Scientist: The target is a ParA family ATPase from Borreliaceae.

Target sequence: MDEKKPEIISVSNIKGGVGKSILTIIFSYILKNMGKKVLVIDFDPQNSLTSYFFKYVKSLSKNNVYALLKENPNFNLDKYLSKINENIYLIPSHPNLHLFNKENTSYKELFLKYRLKKTLPDYKFDYVIIDTSLI

Starting minibinder: DESELEKVLEILAEGLIKAKSTKEQKEVISRALKVMKKLKKEKDSEEIDFIIRFAERGLKKLESQ

The two are predicted to dock like this:
């Protein structure tokens, strides 16, 4: 009863980040208007979504999704969360995500989703939106 | 065309971030829905259908407040 699994949604498109980030913003704010708690993860090395919310980011060099992927499996999600408003939280991107493109497999995105599903029951997010891009 | 959809979506996103009240949020969504429904008539796609339905659910929630 007290634990709720969030819906995880991946947003991608074939154009560069403007359209994708705009859709992510629209979905998160509509969900906010519906009273939902939303986690948004910027998984795009171009970091358009993070740039949009830059003033809310706690420590971009340390607490970003690239650093999260390098963490111990028992990592603390709290330090990666930047609060945008009452309903929306962000895990910011980092340009170093492009390093996955050379050795990159869709496995890295699936790995992120898998770890979030294991840790998220302790957090009461209704939705997790992952802003991804293929470069 | 697709560039028209992107413009409407940009206006919607900026309006949602900027809106200070439930009334302003309703207005922003309502305007975007009108334009997206016109664009759907020109080019029917599952993507625009999904965005329209999602926005309609958001608007309905705001109207019940």
């Amino acid at each position: 009863m007290d634990e709720k699994k969030p819906e995880i949604i991946s947003v991608s498109n074939i154009k560069g980040g403007v359209g994708k980030s705009i859709l992510t913003i629209i979905f998160s704010y509509i969900l906010k208007n519906m009273g939902k708690k939303v986690l948004v993860i910027d998984f795009d090395p171009q970091n358009s979504l993070t740039s949009y919310f830059f003033k809310y980011v706690k420590s971009l060099s340390k607490n970003n999704v690239y650093a999260l992927l390098k963490e111990n499996p028992n990592f603390n999600l709290d330090k990666y969360l930047s609060k945008i408003n009452e309903n929306i939280y962000l895990i910011p991107s980092h340009p170093n995500l492009h390093l996955f493109n050379k050795e990159n497999t869709s496995y890295k995105e699936l790995f992120l989703k898998y770890r979030l599903k294991k840790t998220l029951p302790d957090y009461k997010f209704d939705y997790v939106i992952i802003d991804t891009s293929l470069i | 065309d697709e560039s028209e959809l992107e413009k409407v979506l940009e206006i919607l996103a900026e309006g949602l971030i900027k809106a200070k009240s439930t009334k302003e949020q309703k207005e922003v969504i309502s305007r975007a829905l009108k334009v997206m429904k016109k664009l759907k008539k020109e080019k029917d796609s599952e993507e625009i259908d999904f965005i329209i339905r999602f926005a309609e659910r958001g608007l309905k929630k705001l109207e019940s407040q």

The structures and binding changes come from a model's predictions for each variant, not from measurements.

Does the binder substitution Ile51Phe enhance binding to the target?

Colleague: No, it is predicted to reduce binding. Ile51, in the binder's third helix, rests against the target's Leu23. With phenylalanine there, the binder cannot be placed with confidence, so I can only infer that the ring is too bulky. We keep isoleucine.

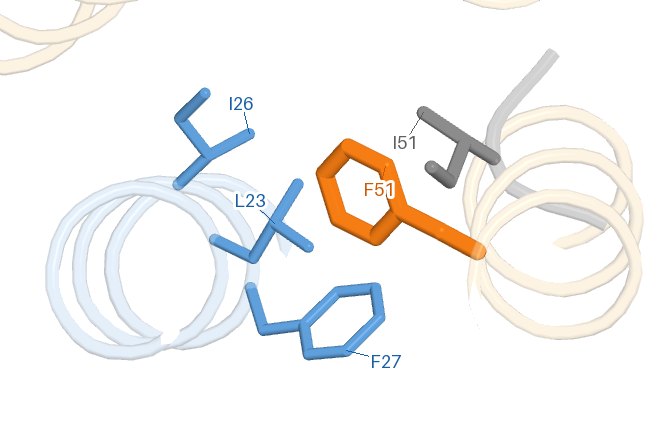
Ile51Phe with target Leu23, Ile26 and Phe27, showing the old side chain in gray, the new one in orange and target residues in blue. The close-ups each come from a single predicted structure, whose polar contacts are dashed; only those that persist from model to model count as bonds in the text.

Scientist: Would you label Phe50Ala beneficial, detrimental or neutral?

Colleague: Detrimental, by prediction. Phe50, also in the third helix, lies against the target's Phe27, and the alanine variant has no reliable bound arrangement. A methyl group is probably too short to reach that aromatic partner, so Phe50 stays.

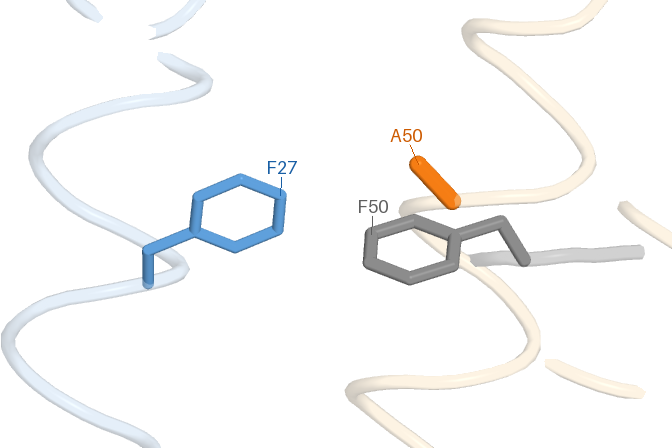
Phe50Ala with target Phe27.

Scientist: How would you characterise the impact of Arg57Lys on the bound state?

Colleague: The modelled bound state is greatly stabilised. Arg57, in the third helix, only grazes the target's Met34, whereas lysine settles against it. The positive charge is preserved, so the benefit may come from shape, with lysine's slimmer end fitting beside methionine better than a broad guanidinium group. This becomes the working design.

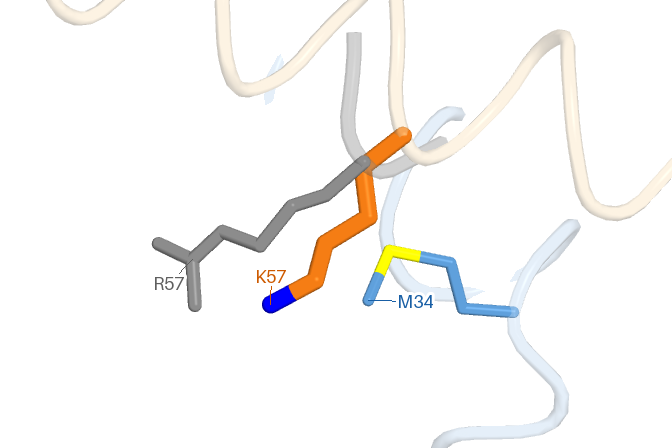
Arg57Lys with target Met34.

Scientist: Does adding Glu46Tyr enhance binding?

Colleague: No, predicted binding falls sharply. Neither side chain at this third-helix position keeps a lasting contact with the target, so the contacts don't explain the loss. We retain glutamate.

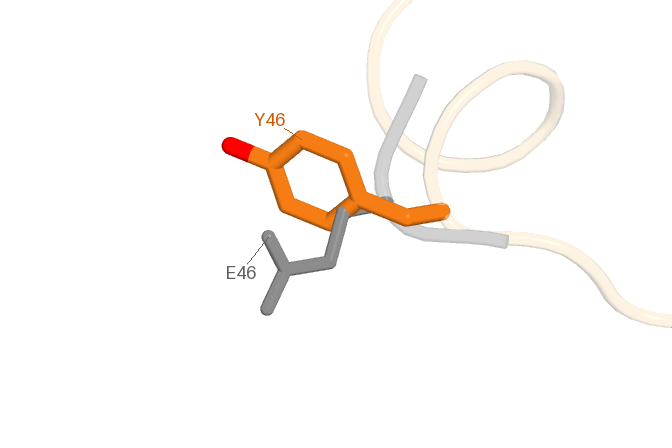
Glu46Tyr, with no target residue close enough to draw.

Scientist: Which label fits Glu6Asn: beneficial, detrimental or neutral?

Colleague: Detrimental in the model. Glu6, in the first helix, brushes the target's Lys15, while asparagine finds no consistent partner. Losing a weak attraction between opposite charges could matter, as could asparagine's lower tendency to form helices. Glu6 remains.

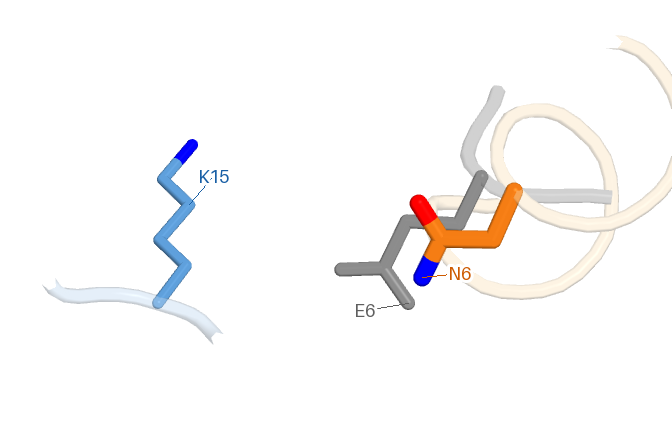
Glu6Asn with target Lys15.

Scientist: What does Phe54Met do to the bound state?

Colleague: It is predicted to be strongly destabilised. From the third helix, Phe54 sits against a hydrophobic patch formed by the target's Phe27, Ile30 and Leu31. With methionine, the binder's placement becomes uncertain. Methionine is hydrophobic too, but flexible, which suggests that the flat, rigid ring matters. We keep phenylalanine.

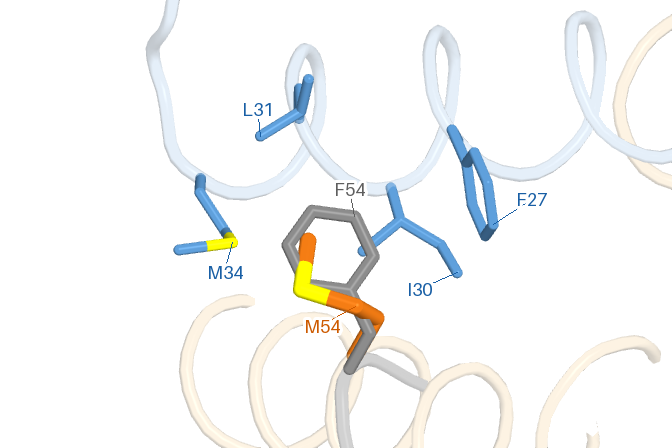
Phe54Met with target Phe27, Ile30, Leu31 and Met34.

Scientist: Does Phe54Ile, at the same position, enhance binding?

Colleague: No, it greatly reduces computed binding, and again no trustworthy arrangement emerges. Isoleucine is shorter and branches near the backbone, so it probably cannot cover the patch as the ring does. The working design is unchanged.

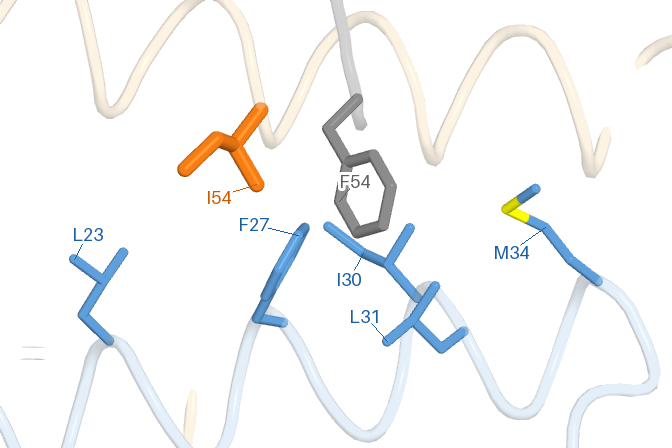
Phe54Ile with target Leu23, Phe27, Ile30, Leu31 and Met34.

Scientist: Is Ile29Thr beneficial, detrimental or neutral?

Colleague: Beneficial, according to the prediction. Position 29, in the second helix, only skims the target's Asn33 with either residue, but the binder shifts on the target. Its Leu9 gains contact with target Leu23, and its Leu16 moves from target Tyr29 to Ile26 and Ile30, while its Ala13 leaves target Ile25 and Ile26.

The smaller, polar threonine may permit a seating that makes better use of those leucines, though its own contact doesn't show how. Thr29 joins Lys57 in the working design.

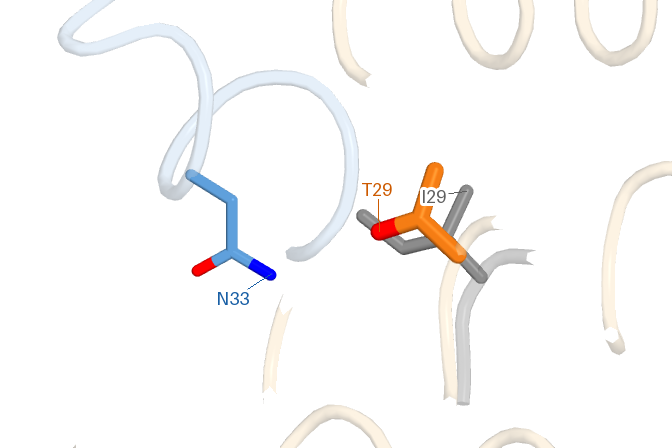
Ile29Thr with target Asn33, the old binder overlaid on the new pose.

Scientist: How does Ser3Lys affect the bound state?

Colleague: The predicted bound state is about as stable as before. Near the start of the first helix, neither residue engages the target steadily. The binder's Ile17 loses contact with target Ile25 at no evident cost. We stay with serine.

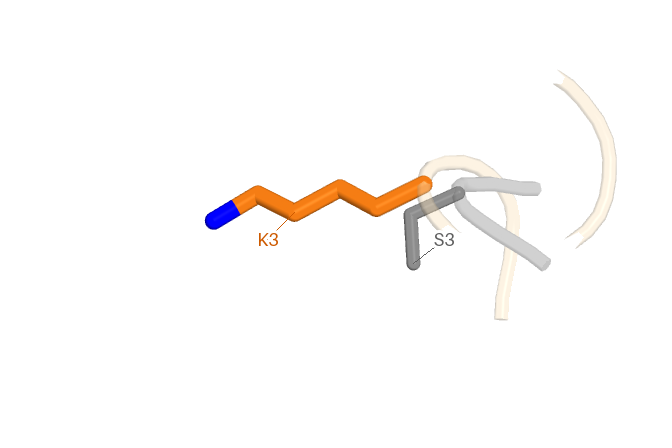
Ser3Lys, with no target residue near enough to show.

Scientist: Does Leu62Phe enhance binding?

Colleague: No, predicted binding is essentially unaltered. Near the end of the third helix, leucine just reaches the target's Asn33, and phenylalanine lies more fully against it. Meanwhile, the binder's Ile48 parts from target Ile14. These changes may offset each other, or a ring may gain little beside a polar amide. Leu62 stays.

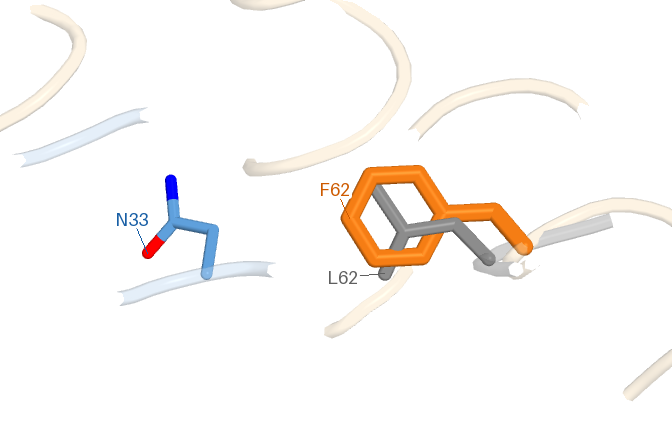
Leu62Phe with target Asn33.

Scientist: Choose a label for Phe50Lys: beneficial, detrimental or neutral.

Colleague: Neutral, as modelled. The ring's packing against target Phe27 gives way to light contacts with the target's Glu7, Ile9 and Phe27. Unlike alanine, lysine has a long hydrocarbon stem that might partly replace the ring, and its charge could suit Glu7. However, the alanine step used the starting design, so the comparison is imperfect. We keep Phe50.

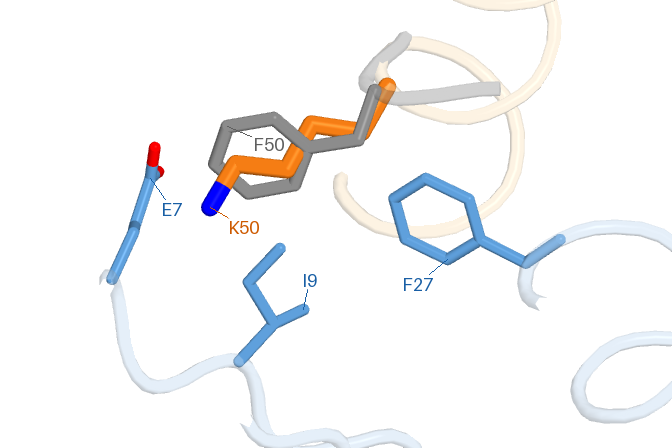
Phe50Lys with target Glu7, Ile9 and Phe27.

Scientist: What is the impact of Phe54Trp on the bound state?

Colleague: It is severely destabilised in the prediction. In the working design, Phe54 now nestles against the target's Phe27, Leu31 and Tyr127. Tryptophan leaves the binder without a dependable placement, perhaps because its double ring is too large. Taken with methionine and isoleucine, this suggests that the site selects for phenylalanine's particular size and shape. Phe54 remains.

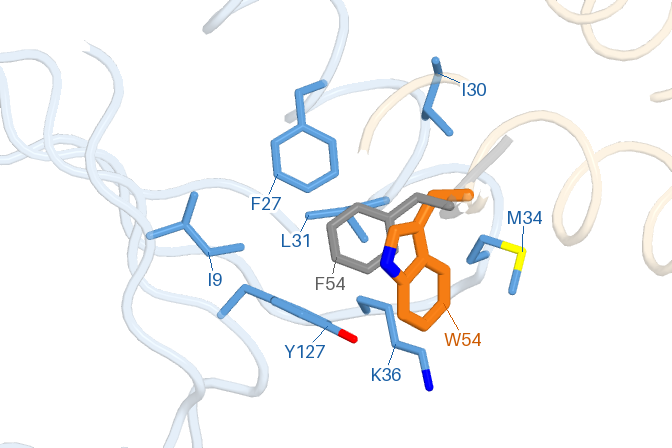
Phe54Trp with target Ile9, Phe27, Ile30, Leu31, Met34, Lys36 and Tyr127.

Scientist: Does the Ala55Phe variant enhance binding?

Colleague: No, binding is expected to be much weaker. Ala55, in the third helix, lightly touches the target's Ile30, while phenylalanine presses on both Ile26 and Ile30. The binder's Ala13 and Phe54 also regain target Ile26 and Ile30, respectively.

But the binder's Glu47 loses its packing against target Val11 and its hydrogen bond to the backbone of target Ser12, and binder Ile48 separates from target Ile14. The ring may act as a wedge, lifting the start of the helix away and costing more than the new packing provides. We keep alanine.

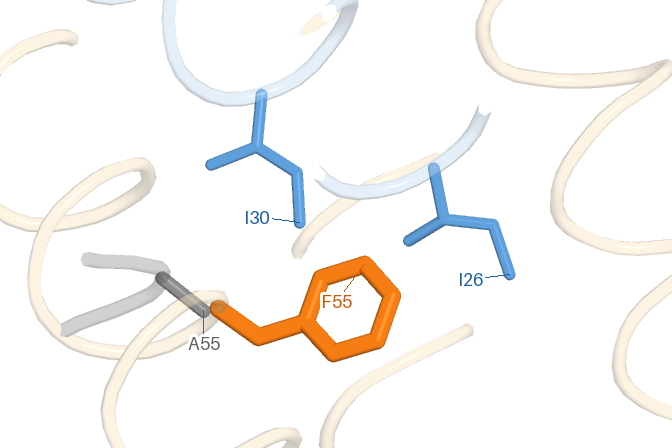
Ala55Phe with target Ile26 and Ile30.

Scientist: Would you call Leu5Phe beneficial, detrimental or neutral?

Colleague: Neutral, by prediction. Leu5, in the first helix, leans on Val18 in a target loop, whereas phenylalanine holds no regular contact. The binder's Ile17 also loses target Ile25. Apparently neither contact is essential, but with nothing gained, leucine stays.

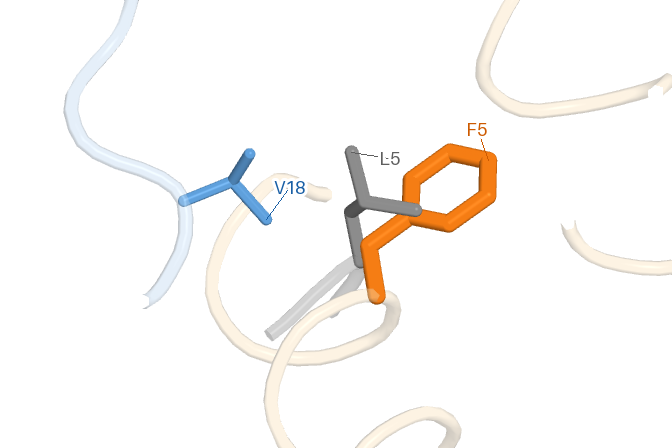
Leu5Phe with target Val18.

Scientist: How would you characterise the effect of Lys61Tyr on the bound state?

Colleague: The computed bound state is stabilised. Lys61, in the third helix, lies against the target's Met34 and hydrogen-bonds to its backbone. Tyrosine gives up that bond but keeps the packing. Aromatic rings often pair well with methionine, which may outweigh a hydrogen bond that water could also supply. Tyr61 enters the working design.

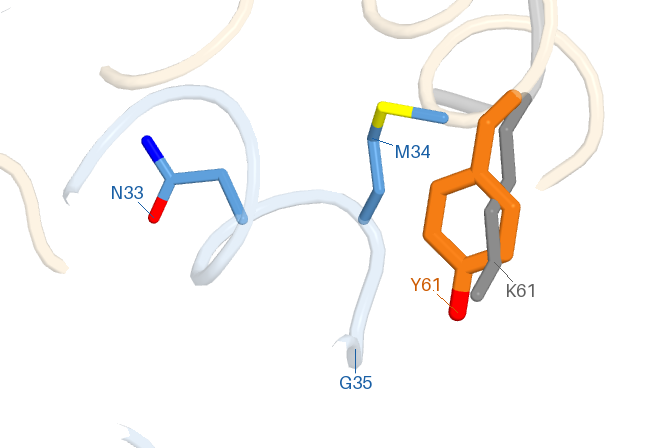
Lys61Tyr with target Asn33, Met34 and Gly35.

Scientist: Does Glu10Gln enhance binding?

Colleague: No, modelled binding is about the same. Glu10, in the first helix, rests on the target's Ile22, and glutamine touches it more lightly. The two are similar in size, and the charge seems to matter little beside this nonpolar partner. We retain glutamate.

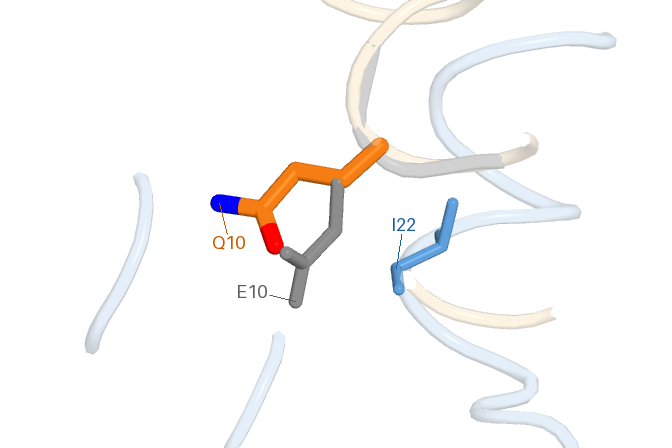
Glu10Gln with target Ile22.

Scientist: Which design comes out best overall?

Colleague: The one carrying Ile29Thr + Arg57Lys + Lys61Tyr. It is predicted to bind far better than the starting design, and its interface is modelled with confidence.

Final sequence: DESELEKVLEILAEGLIKAKSTKEQKEVTSRALKVMKKLKKEKDSEEIDFIIRFAEKGLKYLESQ

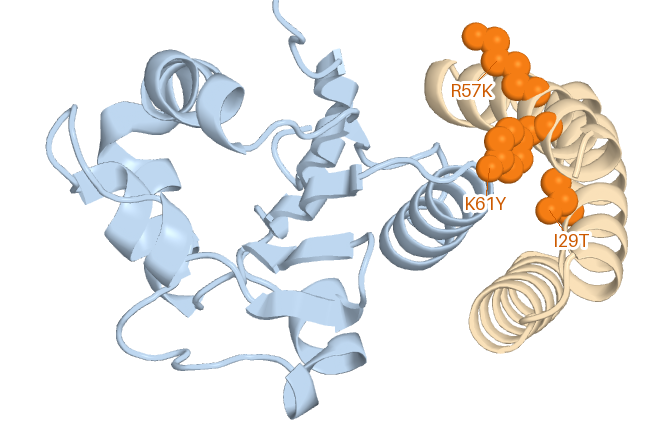
The final complex, with the target in pale blue, the binder in pale orange and the side chains of Ile29Thr + Arg57Lys + Lys61Tyr as orange spheres.

Scientist: What does this target want from a binder?

Colleague: The predictions favor closely fitted hydrophobic side chains along the target helix running from Ile22 to Met34. On the binder's third helix, that means phenylalanine at 54, against target Phe27, Leu31 and Tyr127, and isoleucine at 51, against target Leu23 and Phe27. Position 50 appears to need reach, which phenylalanine or lysine supplies. Beside target Met34, lysine at 57 and tyrosine at 61 are preferred.

The binder's Leu9, Leu16 and Ile17 extend the hydrophobic surface, in the shifted seating that comes with threonine at 29. Hydrogen bonds flank this core in the final model: binder Gln25 to target Asn33, binder Lys43 to the backbone of target Lys15, and binder Glu47 to target Ser12. No step isolates their contributions.

The predictions argue against phenylalanine at 51 or 55, alanine at 50, and methionine, isoleucine or tryptophan at 54. They also favor keeping the glutamates at 6 and 46, the latter for no visible reason. Positions 3, 5, 10 and 62 tolerate the substitutions tried without benefit. Added bulk looks most promising where it leaves the rest of the interface in place.